Scientist: The target is a ferrous iron transporter FeoA-like domain-containing protein from Planctomycetota: MNGTGDGTRIPLTQLLRGQRAVIDAESLTTLSEADRGLLRAMGVHESCELKVCKAGAPCIIEVERTRVGLCGSVASKVLVKPCDGCPAA

The starting design is an 89-residue minibinder: SSKYRVFRIKPDFSPEERERIIRRIRNVLRLKSEDPNDHLIHMTPDGTLYVESSIEGFSKEELKDALRFMESEKIKEVSPEEFLELLNN

Modelled complex:
């Protein structure tokens, strides 16, 4: 009935360059186990924080001191919560 | 900018083996540089891996050493322009 579990999540591909976001337990559930494993190997897991270096598809993110590029089919299935901690101006 | 080198790896391995390959590459890059801006790992939908690096002295030989179980013909240096076009599609 209601969609309370995904209120503020958006596809990773919709973040803009410089934006930060967090991944939680529900961020990766729509991906296959194989895709989740590959993302985990790149440092993208359910308790990491990321920053967008190149927006769109493919996107480039910085995560755990590694830059990784993700194709659109994978990146659009990563549902992230944008960080509301505004960067200082 | 023009100092980036790009290497293409086409592993014909299972998803689990690709996870191992990615972890080894990430470890090598992080050992060579603490700055994530010095490198990028990208995987295309068909499982091909690209490693972009501006790390001084980083070479195909270092990838071969990290991936010793793989035939060296699977690792090829490609032009940065080829890689940039891939990222923009």
């Amino acid at each position: 009935m209601n969609g309370t579990g995904d209120g503020t999540r958006i596809p990773l591909t919709q973040l803009l360059r410089g934006q930060r976001a967090v991944i939680d337990a529900e961020s990766l559930t729509t991906l296959s186990e194989a895709d989740r494993g590959l993302l985990r190997a790149m440092g993208v897991h359910e308790s990491c924080e990321l920053k967008v270096c190149k927006a769109g598809a493919p996107c480039i993110i910085e995560v755990e001191r590694t830059r990784v590029g993700l194709c659109g089919s994978v990146a659009s299935k990563v549902l992230v919560k944008p960080c509301d901690g505004c960067p200082a101006a | 900018s023009s100092k980036y080198r790009v290497f293409r790896i086409k592993p014909d391995f299972s998803p689990e083996e690709r996870e191992r390959i990615i972890r080894r590459i990430r470890n090598v890059l992080r050992l060579k540089s603490e700055d994530p801006n010095d490198h990028l790992i990208h995987m295309t939908p068909d499982g091909t891996l690209y490693v972009e690096s501006s790390i001084e002295g980083f070479s195909k030989e270092e990838l071969k050493d990290a991936l010793r179980f793989m035939e060296s013909e699977k690792i090829k240096e490609v032009s940065p322009e080829e890689f940039l076009e891939l990222l923009n599609n």

Where do they meet?

Colleague: The binder's second strand pairs with the target strand around R67 and G69, while its first helix lies against target L38, A41 and M42. All structures and binding changes here are computed, not measured.

Scientist: Binder P45, in a loop, rests against target C71. How does P45E compare with the start?

Colleague: It is predicted to bind better and becomes the working design. Glutamate keeps the C71 contact and hydrogen-bonds to target S73, which probably explains the gain, since proline's ring cannot make that bond.

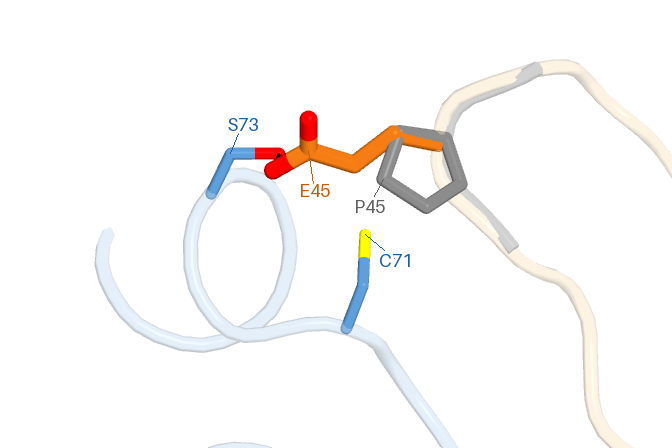
P45E near target C71 and S73, with the old side chain gray, the new one orange and target residues blue. Only one of the repeated predictions is pictured each time, with dashes for its possible hydrogen bonds; some don't hold up in repeat predictions, and the text doesn't count them.

Scientist: R18, in the binder's first helix, grazes target L38. Would R18Y tighten or loosen the grip?

Colleague: Neither, the model suggests. Tyrosine settles against L38, but that extra nonpolar contact seems to add little, so R18 stays.

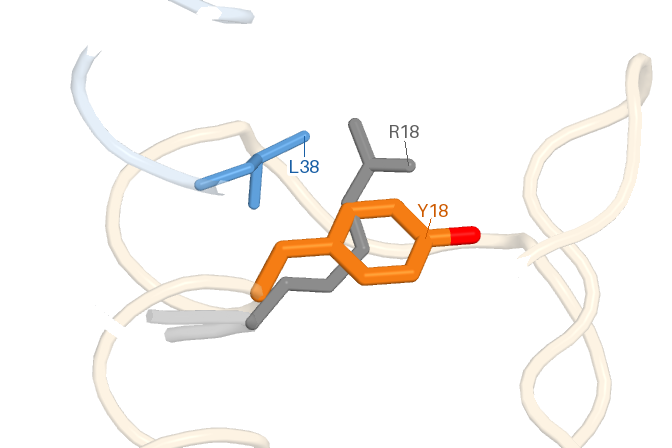
R18Y beside target L38.

Scientist: L49, in the binder's third strand, just reaches target M42. Is L49W deleterious?

Colleague: Yes, predicted binding is worse, and the swap is dropped. Tryptophan presses against target L38, while binder E19 loses its contact there. The large ring may crowd this patch.

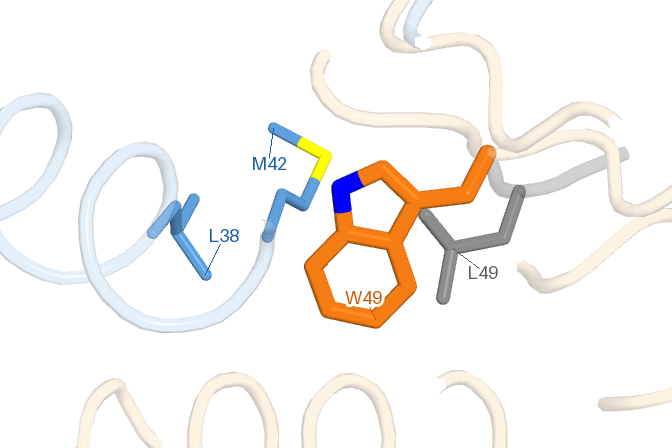
L49W with target L38 and M42.

Scientist: Binder R23, in the first helix, lies against target A41. How does R23M compare with the working design?

Colleague: Predicted binding is comparable, so R23 remains. Methionine covers A41 too, suggesting that this contact uses arginine's hydrocarbon stretch rather than its charge.

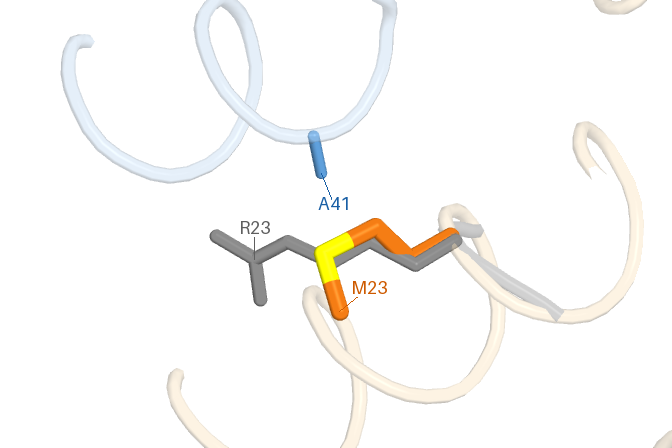
R23M beside target A41.

Scientist: The binder's terminal N89 brushes target P58. Does N89Q tighten or loosen things?

Colleague: Likely neither, by the prediction. The longer amide finds no lasting contact, and the old one was marginal anyway. N89 is kept.

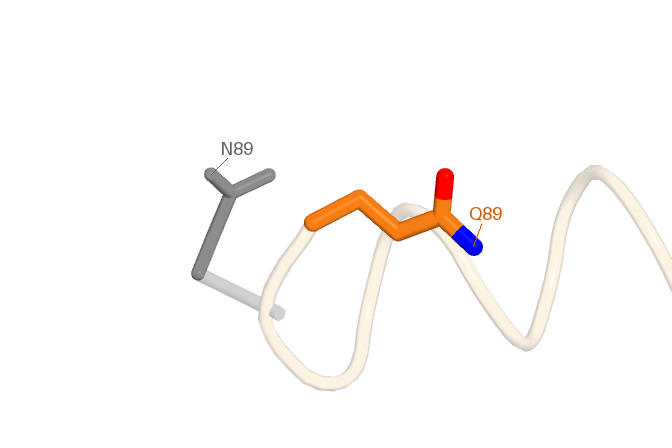
N89Q, with the old binder laid onto the new pose and no target residue close enough to draw.

Scientist: L40, on the binder's pairing strand, sits against target I60, R67 and V68. Is L40Q harmful?

Colleague: No, it is predicted to be neutral, and L40 stays. Glutamine loses V68 but still meets I60 and R67, so its methylene groups may partly stand in for leucine.

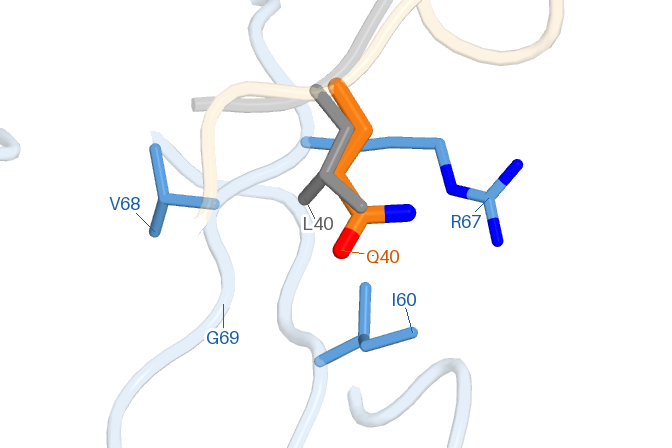
L40Q with target I60, R67, V68 and G69.

Scientist: Binder loop residue N37 has a backbone hydrogen bond to target R67. How does N37E compare?

Colleague: About equally in the model, so it is not adopted. Glutamate might seem a natural partner for arginine, but it only grazes R67 and forms no salt bridge.

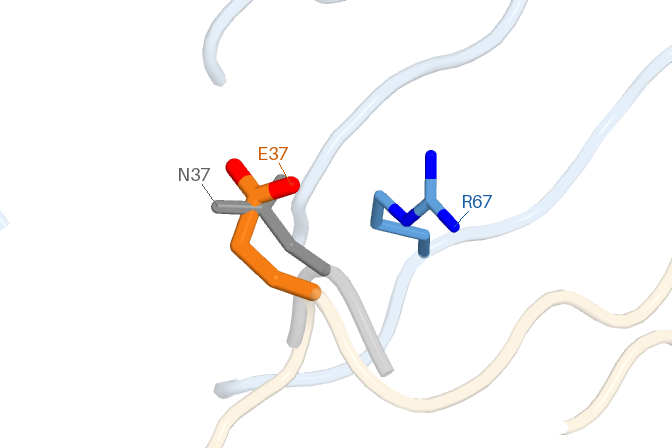
N37E near target R67.

Scientist: H42, on the binder's pairing strand, contacts target P58, G69 and L70 and hydrogen-bonds to the G69 backbone. Would H42N strengthen or weaken the hold?

Colleague: Neither is expected. Asparagine keeps only the packing against G69. Binder E45 gains bonds to the target's G72 and S73 backbone, which might compensate. H42 remains.

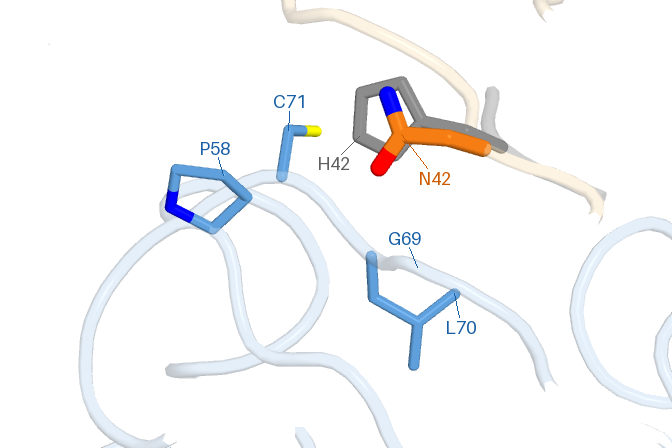
H42N with target P58, G69, L70 and C71.

Scientist: Binder P36, in a loop, nestles against target E62, R65 and T66. Is P36Q deleterious?

Colleague: Yes, in the prediction, so proline stays. Glutamine makes no stable target contact, and binder R26 loses its hydrogen bonds to the backbone of target M42 and E64, along with its packing on T66. Proline's rigid ring probably both fits this surface and steadies the surrounding interface.

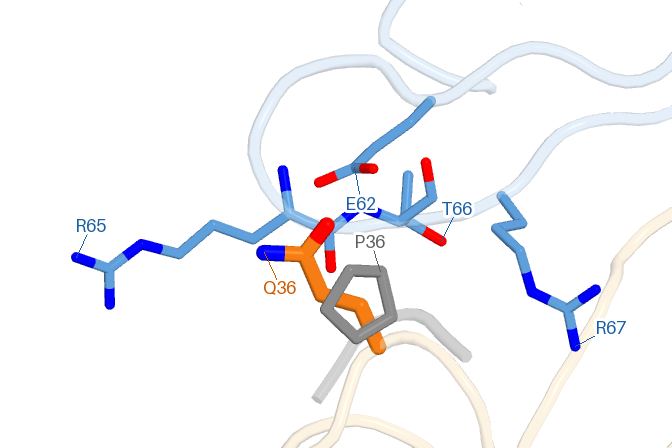
P36Q with target E62, R65, T66 and R67.

Scientist: Back to binder N37 and its backbone bond to target R67. How does N37S fare?

Colleague: Computed binding is comparable, and N37 stays. Serine, like glutamate, only skims R67, so the side chain here seems to matter little.

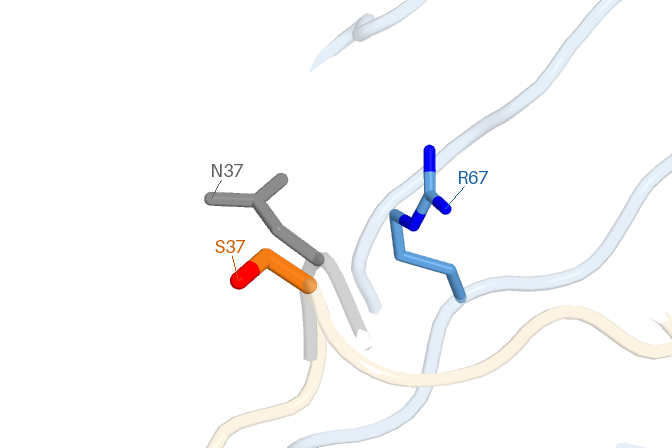
N37S near target R67.

Scientist: And binder L49, with its faint touch on target M42: would L49N tighten or loosen the grip?

Colleague: Neither, as modelled, so leucine remains. Asparagine just brushes target L38, which suggests that tryptophan's trouble is bulk. Binder E19 loses L38 here too, so that loss alone cannot explain the tryptophan variant.

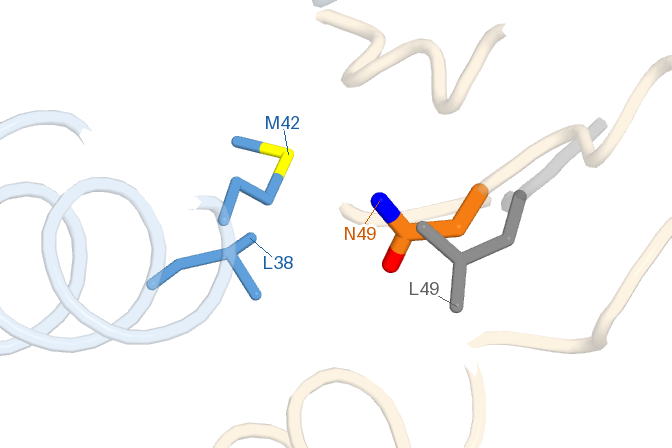
L49N with target L38 and M42.

Scientist: L87, in the binder's third helix, lightly touches target K54, P58 and I60. Does L87M hurt?

Colleague: No, the predicted effect is neutral. Methionine lies against P58 and I60 and has a backbone hydrogen bond to K54, though that bond also appears in some variants with leucine. It is not carried forward.

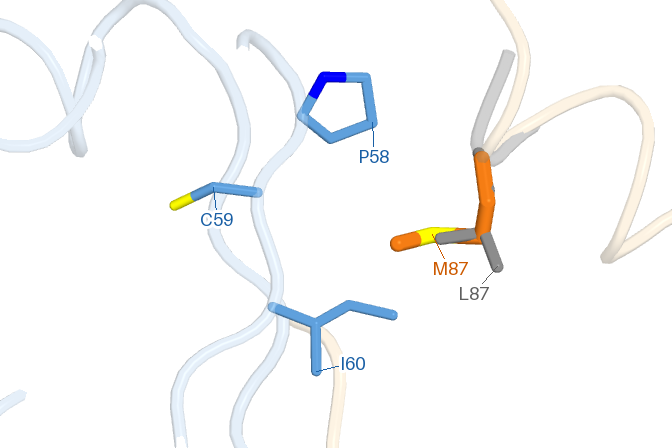
L87M with target P58, C59 and I60.

Scientist: How does L87Q compare, putting a polar group in place of those light leucine contacts?

Colleague: It is expected to bind comparably, and L87 stays. Glutamine grazes the same target residues, so the position is probably too peripheral for polarity to cost much.

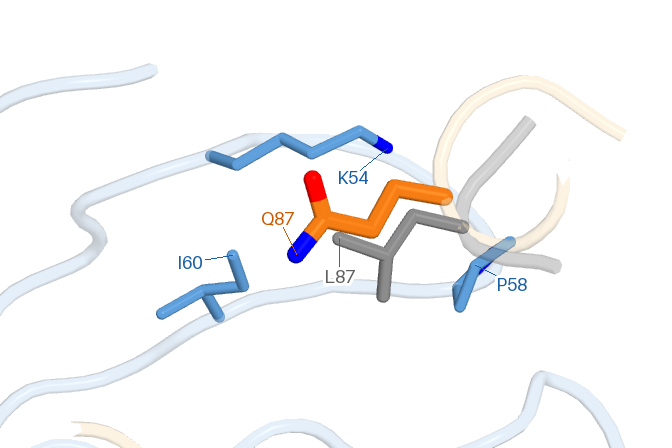
L87Q with target K54, P58 and I60.

Scientist: Would an aromatic ring at that spot, L87F, tighten or loosen the hold?

Colleague: Neither, the model says. Phenylalanine rests on target P58 and I60 as methionine does, again with no evident benefit. The working design still carries only P45E.

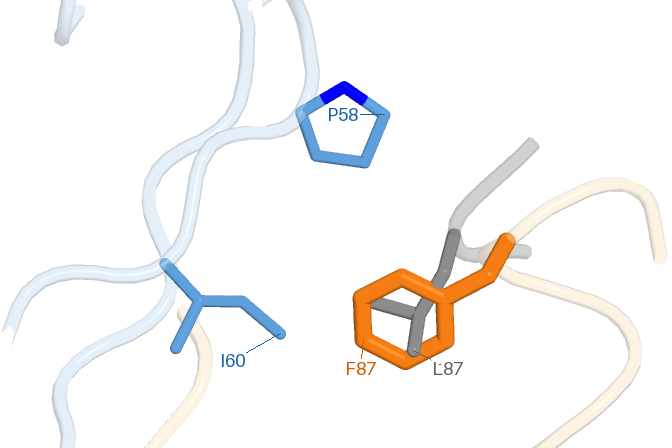
L87F with target P58 and I60.

Scientist: G47, in the binder's third strand, has no regular contact with the target. Is G47R deleterious?

Colleague: No, it is predicted to be advantageous and joins the working design. Arginine reaches target D35 and forms a salt bridge, the likeliest source of the gain. Binder M43 also pairs with the target C71 backbone, and binder E45 bonds to the G72 and S73 backbone, but those bonds also turn up in variants that bring no improvement.

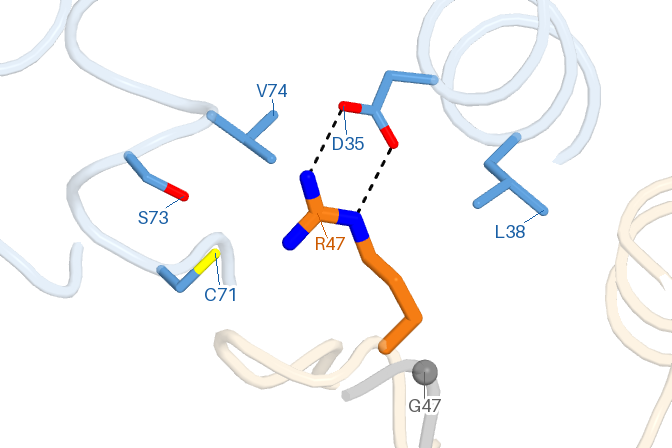
G47R with target D35, L38, C71, S73 and V74.

Scientist: In this working design, binder N37 only skims target R67. How does N37E compare now?

Colleague: Predicted binding is again about the same. Glutamate still makes only glancing contact with R67, so N37 is retained.

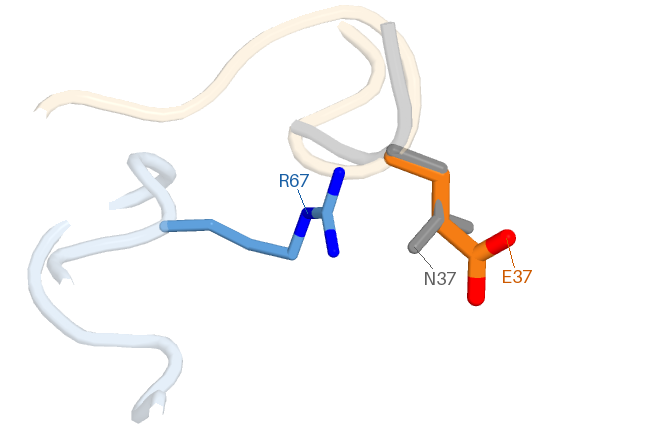
N37E near target R67.

Scientist: Which design comes out best overall?

Colleague: P45E/G47R, which has a confidently modelled interface and is predicted to bind far better than the start. Its sequence is: SSKYRVFRIKPDFSPEERERIIRRIRNVLRLKSEDPNDHLIHMTEDRTLYVESSIEGFSKEELKDALRFMESEKIKEVSPEEFLELLNN

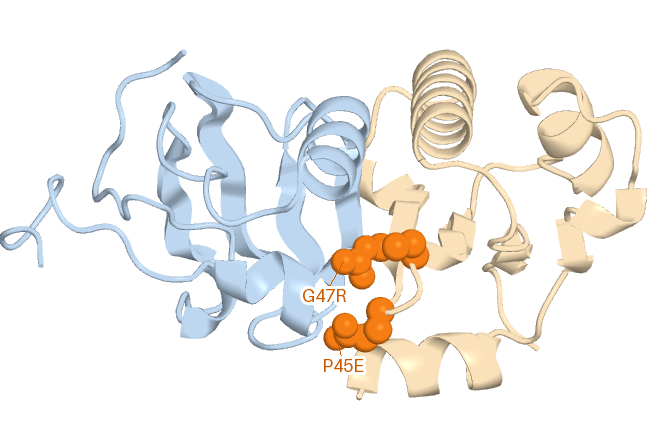
The final complex, with the target pale blue, the binder pale orange and the P45E/G47R side chains as orange spheres.

Scientist: So what does this target want from a binder?

Colleague: The predictions favor a strand that pairs with the target backbone at R67, G69 and C71, here through binder I41 and M43. Beside it, nonpolar side chains such as binder I22 and M43 cover target L38 and M42, and binder R26 hydrogen-bonds to target M42, E64 and T66. Those binder residues go unvaried, so their importance is inferred from contacts.

The variants favor proline at binder position 36, against target E62, R65 and T66; glutamate at 45, accepting hydrogen bonds around target S73; and arginine at 47, opposite target D35. Both predicted gains add a polar interaction where a short side chain offered none.

The predictions argue against a bulky ring at binder position 49 and against trading P36 for flexible glutamine. Extra nonpolar packing at 18 or 87 brings no computed benefit, and neither does an acid at 37. The favored charged residues are the ones that actually reach a partner.